Client: My target is a DUF4279 domain-containing protein from Hahella, possibly just one domain: MACIKTYSELRILSEVHPPDVISRMLKTEATEVLLRDPEALDEQTRLRHTWLWSTKGRLDSTNPLEHVSAVVDAVEYRGMALSVLRKTCSIEIYCYYLTNSRGGPKLTAEIIRKLGYLSIDISWDIDFHAGC

My starting nanobody is: QVQLVESGGGLAKPGGSLRLSCVATGTTIRFNFLGWYRQAPGKDRELVAEIDSHGDTDYADSVKGRFTISRDDAKNAVYLQMSDLKSEDTAVYYCNIRLTFILPSEGGRNNYWGQGTRVTVSS

Co-folded model of the target and the binder:
Amino acid sequence: MACIKTYSELRILSEVHPPDVISRMLKTEATEVLLRDPEALDEQTRLRHTWLWSTKGRLDSTNPLEHVSAVVDAVEYRGMALSVLRKTCSIEIYCYYLTNSRGGPKLTAEIIRKLGYLSIDISWDIDFHAGC
Amino acid sequence: QVQLVESGGGLAKPGGSLRLSCVATGTTIRFNFLGWYRQAPGKDRELVAEIDSHGDTDYADSVKGRFTISRDDAKNAVYLQMSDLKSEDTAVYYCNIRLTFILPSEGGRNNYWGQGTRVTVSS
């Protein structure tokens, strides 16, 4: 698998809960936050807080499974907190995957079951640099 | 609606410098990929520089060491500092944003482009 760069990021967009509350509920600190700001130039920031937990710069691996696993591990035992947050938040795992050849990321059945149990959607931003 | 407005293009001599600016409205740049592309006459549009939400950059080989992409999230802006300009840098330069969140009102569209700013390098 010719993965050049990859990372995974738990993204929580919150209408109600501020980021510090989200961190307490999940028992993990965000790697990045953006507070809702009604005066912001963009609609997303006007409407929602942003809470991110990212493996970028924190896990040195080109194996996408290791990045997804790190995100899952961070919240694996917080299913009840996620179910409460899901009522007023958008929750997803965003995965970046840069490659120079045919193929794609592989997830194990175990990780897929954990994502299903946690009810967390995963999306892939697959980027291709031709001629590498 | 997402809009990008470039500025800062113009005429430069070889070895000179220019700074391109791009201001976004209708979305935040903070979580998105930002890029500068260029299109010379008779050529395809090509990537010049890209910066992600965490500040990591990627450059075309032809501009490495001469150009620097940067972002200012408070101003919702992305910049391209162009130094040691060469005649082959002559092109129309386009600002690009690639959204990493799909907004319901955008219908799945995730790439937006500015109208371009012309850079001419000649002796």

How does it sit?

Consultant: Mostly against the target's strands. Numbering each chain sequentially, the binder's Phe31 in CDR1 covers target Leu34, Thr50 and Leu52. In CDR2, Asp52 and Asp56 pair with target Lys56. In CDR3, Arg98 pairs with target Asp125 and Asp127, while Thr100 and Phe101 meet target Arg11. All structures and outcomes here are computed, and no experiment supports them.

Client: Take histidine in place of Thr27, tryptophan in place of Arg30, asparagine in place of His54 and glutamate in place of Thr100.

Consultant: On the target, Thr27 grazes Asp42, Arg30 touches Leu34, His54 touches Lys56, and Thr100 hydrogen-bonds to Arg11 beside Tyr94. The mutant ranks lower than the start, our baseline. It has no reliable placement, so blaming any one mutation is guesswork.

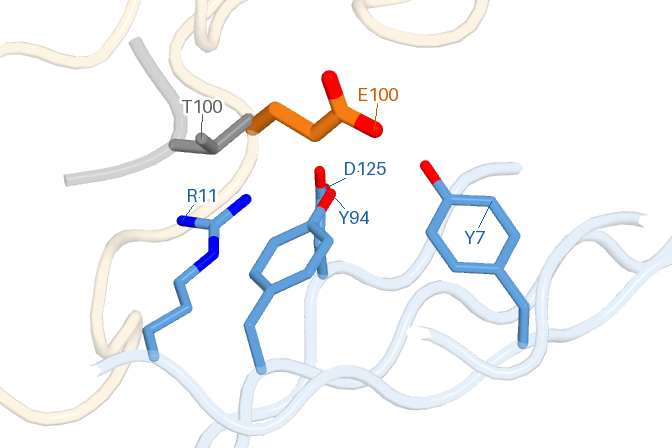
Glutamate (orange) in place of Thr100 (gray), overlaid on the baseline pose near target Arg11 and Tyr94 (blue). Here and below, any dashes link polar atoms that lie close in one sampled model; a bond that most other predictions lack is treated as absent in the text.

Client: What about arginine in place of Thr28, and tryptophan in place of both Thr100 and Phe101?

Consultant: Thr28's backbone bonds to target Asp42, Thr100 holds target Arg11, and Phe101 lies against target Arg11 and Leu13. The predicted effect is negative, with docking uncertain. Position 100 may lack room for a large ring.

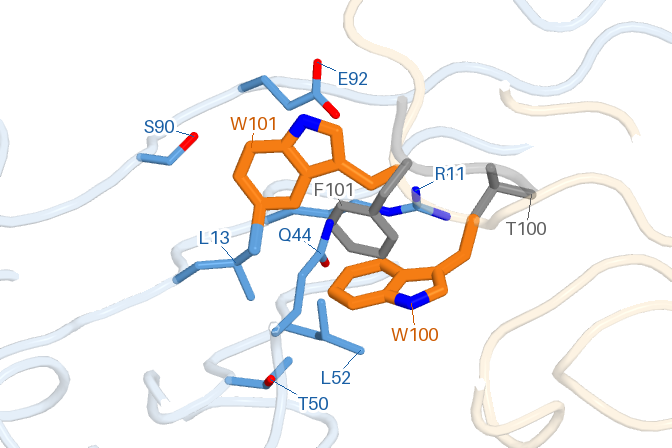
Tryptophans at 100 and 101, near target Arg11 and Leu13.

Client: Glutamine in place of Thr28, lysine in place of Arg30, and aspartate in place of both Glu50 and Thr100?

Consultant: The threonines bond to target Asp42 and Arg11, Arg30 touches target Leu34, and Glu50 sits near the like-charged target Asp127. This mutant is predicted to bind worse and finds no dependable pose. Losing Thr100 is again a suspect.

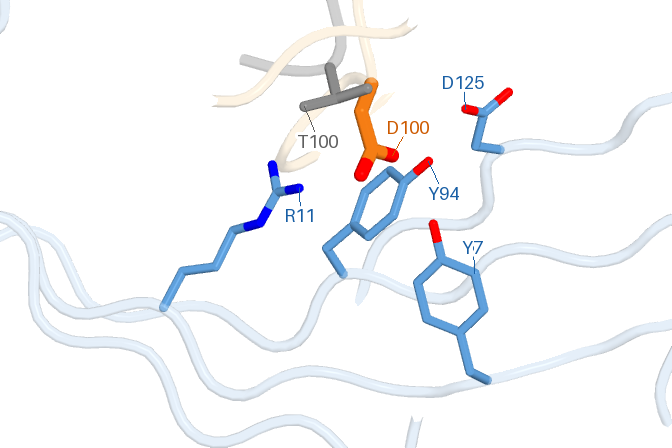
Aspartate at 100, overlaid on the baseline pose near target Arg11 and Asp125.

Client: Valine in place of both Thr27 and Phe101, serine in place of Arg30, and histidine in place of Arg98?

Consultant: Besides the CDR1 contacts with target Asp42 and Leu34, these supply Phe101's cover of target Leu13 and Arg98's salt bridges. The mutant ranks lower, its placement unresolved. Mostly neutral histidine probably serves the target's aspartates poorly.

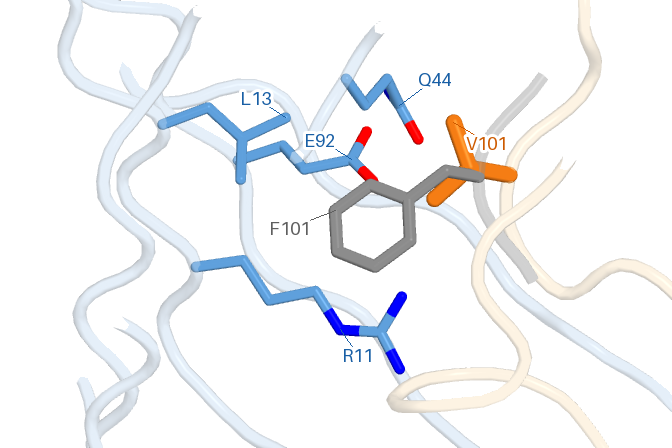
Valine at 101, near target Arg11 and Leu13.

Client: Glycine in place of Phe33, glutamate in place of Asp58 and leucine in place of Arg98?

Consultant: Phe33 rests against target Tyr96, Asp58 skims target His129, and Arg98 bridges the aspartates. The predicted effect is negative. No trustworthy pose emerges, plausibly because leucine cannot offset their charge.

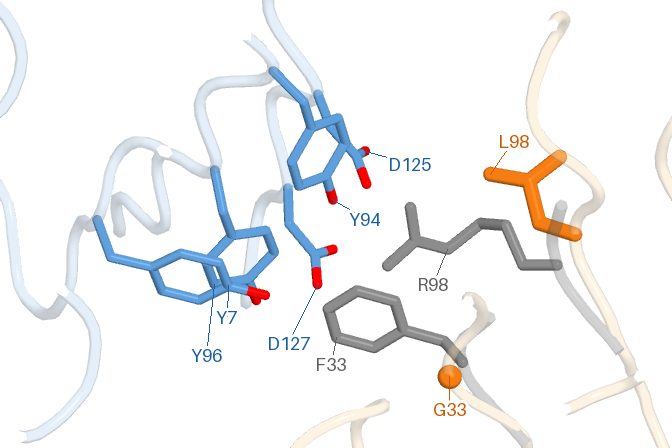
Leucine at 98 and glycine at 33, overlaid on the baseline pose near target Tyr96, Asp125 and Asp127.

Client: Asparagine in place of Leu103, alone?

Consultant: This CDR3 leucine only brushes target Gln44. The ranking is essentially unchanged. Asparagine finds no lasting partner, suggesting the position contributes little in this loop. The baseline stays.

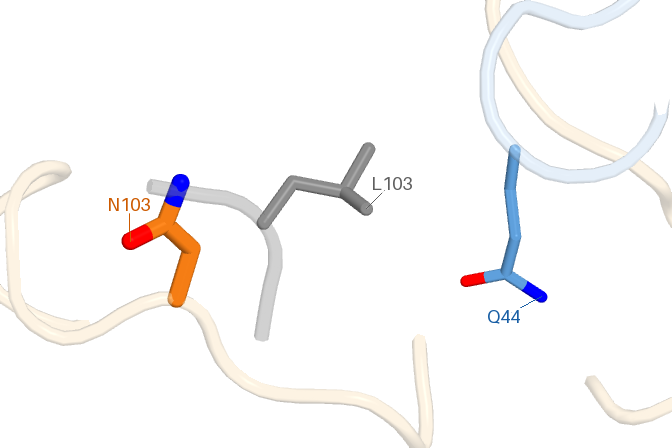
Asparagine at 103, near target Gln44.

Client: Lysine in place of Arg30, tyrosine in place of Phe33, glycine in place of Asp58 and serine in place of Phe101?

Consultant: Their respective target partners include Leu34, Tyr96, faintly His129, and Leu13. The mutant is predicted to bind worse, with no clear docking. Small, polar serine may leave the surface beneath Phe101 uncovered.

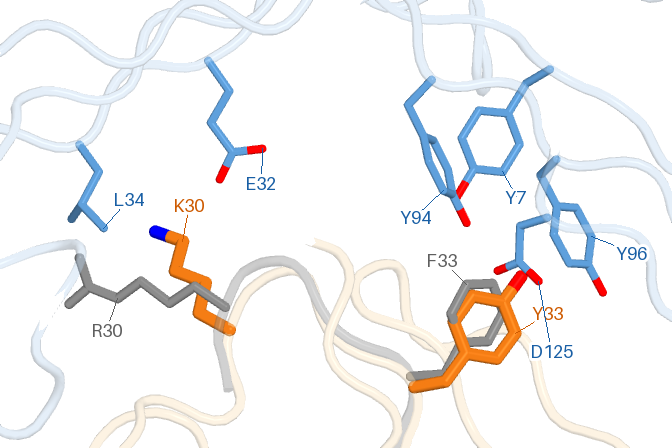
Tyrosine at 33 and lysine at 30, near target Tyr96 and Leu34.

Client: Leucine in place of Phe31, tyrosine in place of His54 and asparagine in place of Leu103?

Consultant: Phe31 covers target Leu34, Thr50 and Leu52, His54 touches target Lys56, and Leu103 brushes target Gln44. This mutant ranks higher and becomes the baseline. Leu31 keeps only Leu52, and Asn103 has no partner. Tyr54 lies against target Tyr7 and Lys56 and hydrogen-bonds to target Glu9 and Ser54. Its longer reach and hydroxyl probably help, though it is not isolated.

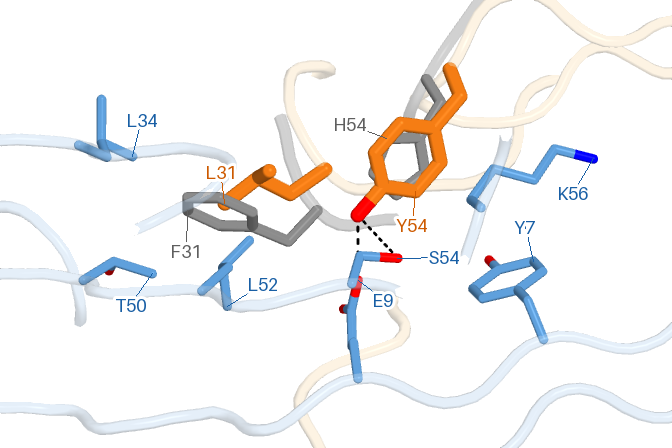
Tyrosine at 54 and leucine at 31, with target Tyr7, Glu9, Leu52, Ser54 and Lys56.

Client: Alanine in place of Thr57?

Consultant: This CDR2 threonine bonds through its backbone to target Lys5. The predicted effect is positive, so alanine carries forward. It only grazes Lys5, but binder Glu50 gains a hydrogen bond to target His129. Perhaps the smaller side chain lets the loop resettle.

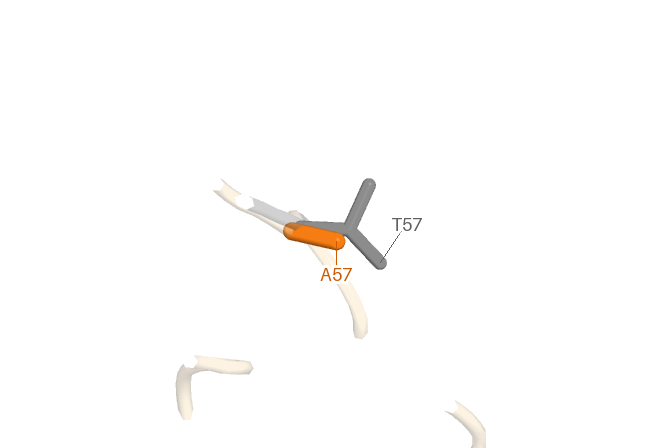
Alanine at 57, with no target residue close enough to draw.

Client: Glutamine in place of Thr28, proline in place of Phe33, leucine in place of Asp58 and tryptophan in place of Phe101?

Consultant: On the target, Thr28 touches Asp42, Phe33 touches Tyr96, Asp58 skims Lys5, Leu98 and His129, and Phe101 meets Arg11, Leu13 and Gln44. The mutant ranks about level, so the baseline stays. Gln28 keeps Asp42 and Pro33 loses Tyr96, while Leu58 meets target Leu98 and Cys132, and Trp101 trades Gln44 for target Thr50 and Leu52. Gains and losses may cancel.

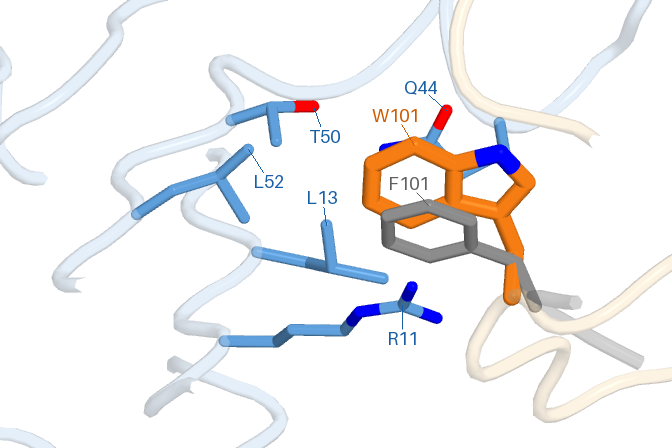
Tryptophan at 101, near target Arg11, Leu13, Thr50 and Leu52.

Client: Serine in place of Thr28, lysine in place of Arg30 and glutamate in place of Gly108?

Consultant: Thr28 touches target Asp42, Arg30 now pairs with target Glu32 beside Leu34, and Gly108 has no partner. The mutant is predicted to bind better and becomes the baseline. Ser28 keeps Asp42, Lys30 keeps Leu34 without the salt bridge, and Glu108 stays free. Binder Phe101 gains target Leu52, but the contacts don't clearly explain the result.

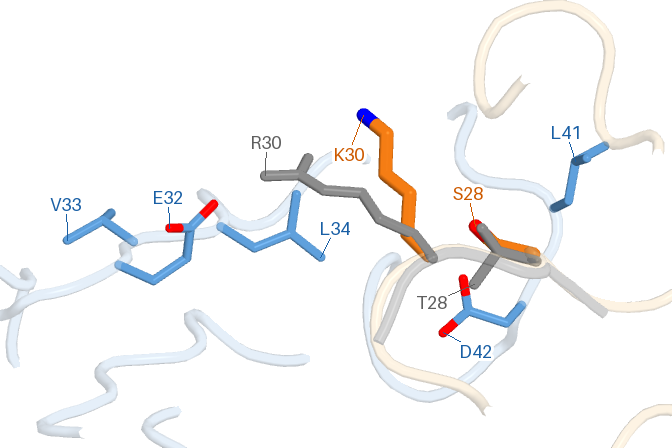
Lysine at 30 and serine at 28, near target Glu32, Leu34 and Asp42.

Client: Aspartate in place of Thr27, asparagine in place of Asp52, serine in place of Tyr59 and phenylalanine in place of Arg98?

Consultant: Thr27 grazes target Leu41 and Asp42, Tyr59 grazes target Cys132, and Asp52 and Arg98 form salt bridges. The mutant ranks far lower and cannot be placed reliably. Neutralizing both charges is the likely cause.

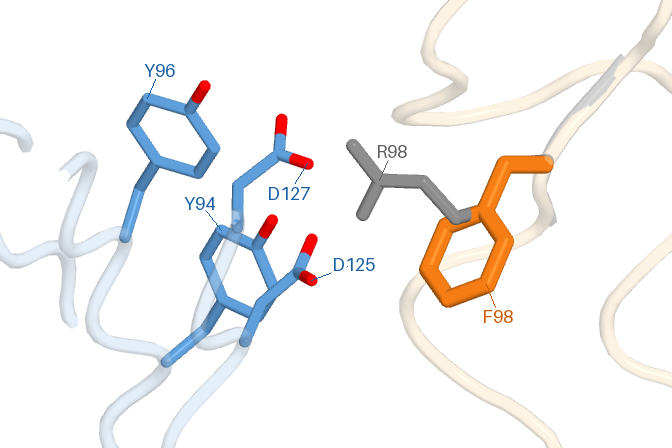
Phenylalanine at 98, overlaid on the baseline pose near target Asp125 and Asp127.

Client: Proline in place of Asp52, alone?

Consultant: Asp52 pairs with target Lys56. The predicted effect is strongly negative, leaving no credible pose. This position matters by itself, although proline could distort CDR2 as well as remove the charge.

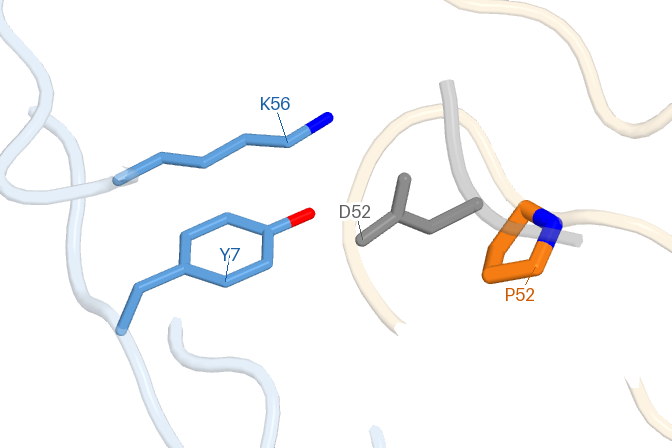
Proline at 52, near target Tyr7 and Lys56.

Client: Threonine in place of Leu99, proline in place of Ile102, asparagine in place of Glu106 and glycine in place of Asn110?

Consultant: None of these CDR3 residues holds a consistent target contact. The mutant ranks higher, and all carry forward. Only Pro102 reaches the target, grazing Arg48. Binder Phe101 loses target Gln44, but binder Pro104 now lies against the target's helical Glu43, Gln44 and Leu47, suggesting a reshaped loop.

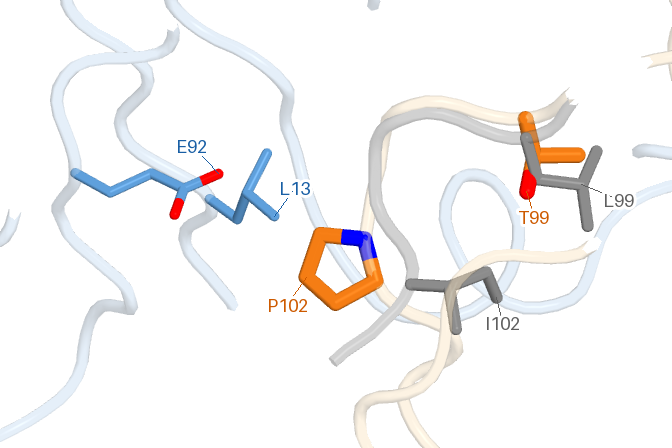
Proline at 102 and threonine at 99, with target Leu13 and Glu92.

Client: Phenylalanine in place of Leu31, isoleucine in place of Pro102, proline in place of Asn103 and glycine in place of Glu108?

Consultant: Leu31 now touches target Leu34, Pro102 and Asn103 skim target Arg48 and Glu43, and Glu108 is free. This mutant is predicted to bind far worse. Phe31 spreads over target Glu32, Leu34, Thr50 and Leu52, while binder Phe101 loses Thr50 and Leu52, so the rings may compete. Ile102 grazes target Ser123, positions 103 and 108 are unengaged, and binder Pro104 loses Glu43, hinting at a shifted loop.

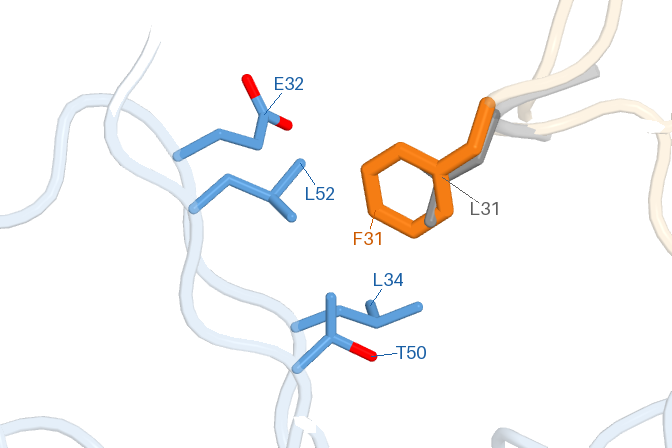
Phenylalanine at 31, near target Glu32, Leu34, Thr50 and Leu52.

Client: Methionine in place of Tyr59, leucine in place of both Asn103 and Gly110, and arginine in place of Glu108?

Consultant: Tyr59 and Asn103 graze target Cys132 and Glu43, and the others have no partner. The predicted effect is positive, giving a new baseline. Leu103 settles against Glu43, Met59 skims target His129, and Arg108 and Leu110 stay free. Binder Asp58 gives up target Lys5, meets target Leu98 and takes over from Glu50 in bonding to His129. A snugger fit at either site could explain it.

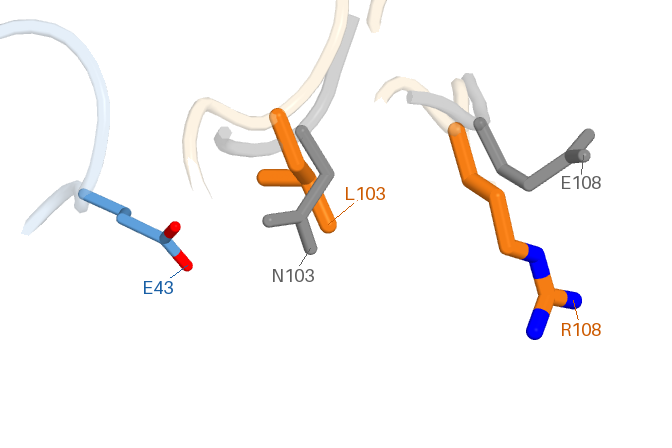
Leucine at 103 and arginine at 108, with target Glu43.

Client: Glutamate in place of Gly26, asparagine in place of Asp56, tyrosine in place of Arg98 and glycine in place of Ser105?

Consultant: On the target, Gly26 grazes Leu41, Asp56 pairs with Lys5 and Lys56, Arg98 bridges the aspartates, and Ser105 hydrogen-bonds to Glu43. The mutant ranks much lower, without a convincing pose. Lost charge pairing is again plausible.

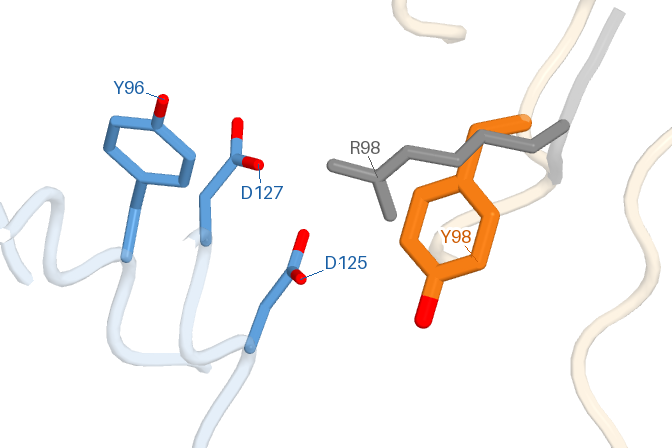
Tyrosine at 98, near target Tyr96, Asp125 and Asp127.

Client: Which design is best overall?

Consultant: The current baseline, which ranks far above the start and has a confidently predicted interface: QVQLVESGGGLAKPGGSLRLSCVATGTSIKLNFLGWYRQAPGKDRELVAEIDSYGDADMADSVKGRFTISRDDAKNAVYLQMSDLKSEDTAVYYCNIRTTFPLPSNGRRLNYWGQGTRVTVSS

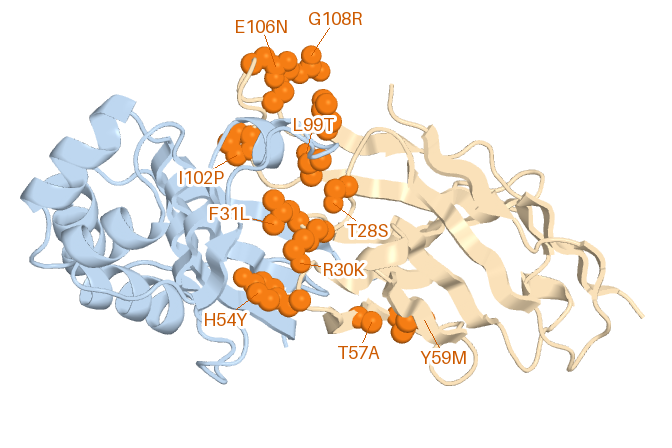
The final complex, with the target pale blue, the binder pale orange and changed side chains as orange spheres.

Client: What does this target want?

Consultant: The predictions favor complementary charges: binder Asp52 and Asp56 facing target Lys56, and Arg98 facing target Asp125 and Asp127. They favor tyrosine at 54 for ring contact and hydrogen bonds, alanine at 57, threonine at 100 against target Arg11, and an aromatic at 101 over target Leu13 and Leu52, with the smaller leucine at 31. Binder Pro102 through Ser105 should lie along the target's helix around Glu43.

They argue against neutralizing those charges, replacing Thr100, shrinking Phe101 or putting proline at 52. Only that last warning rests on a lone mutation; the others are inferred from combinations.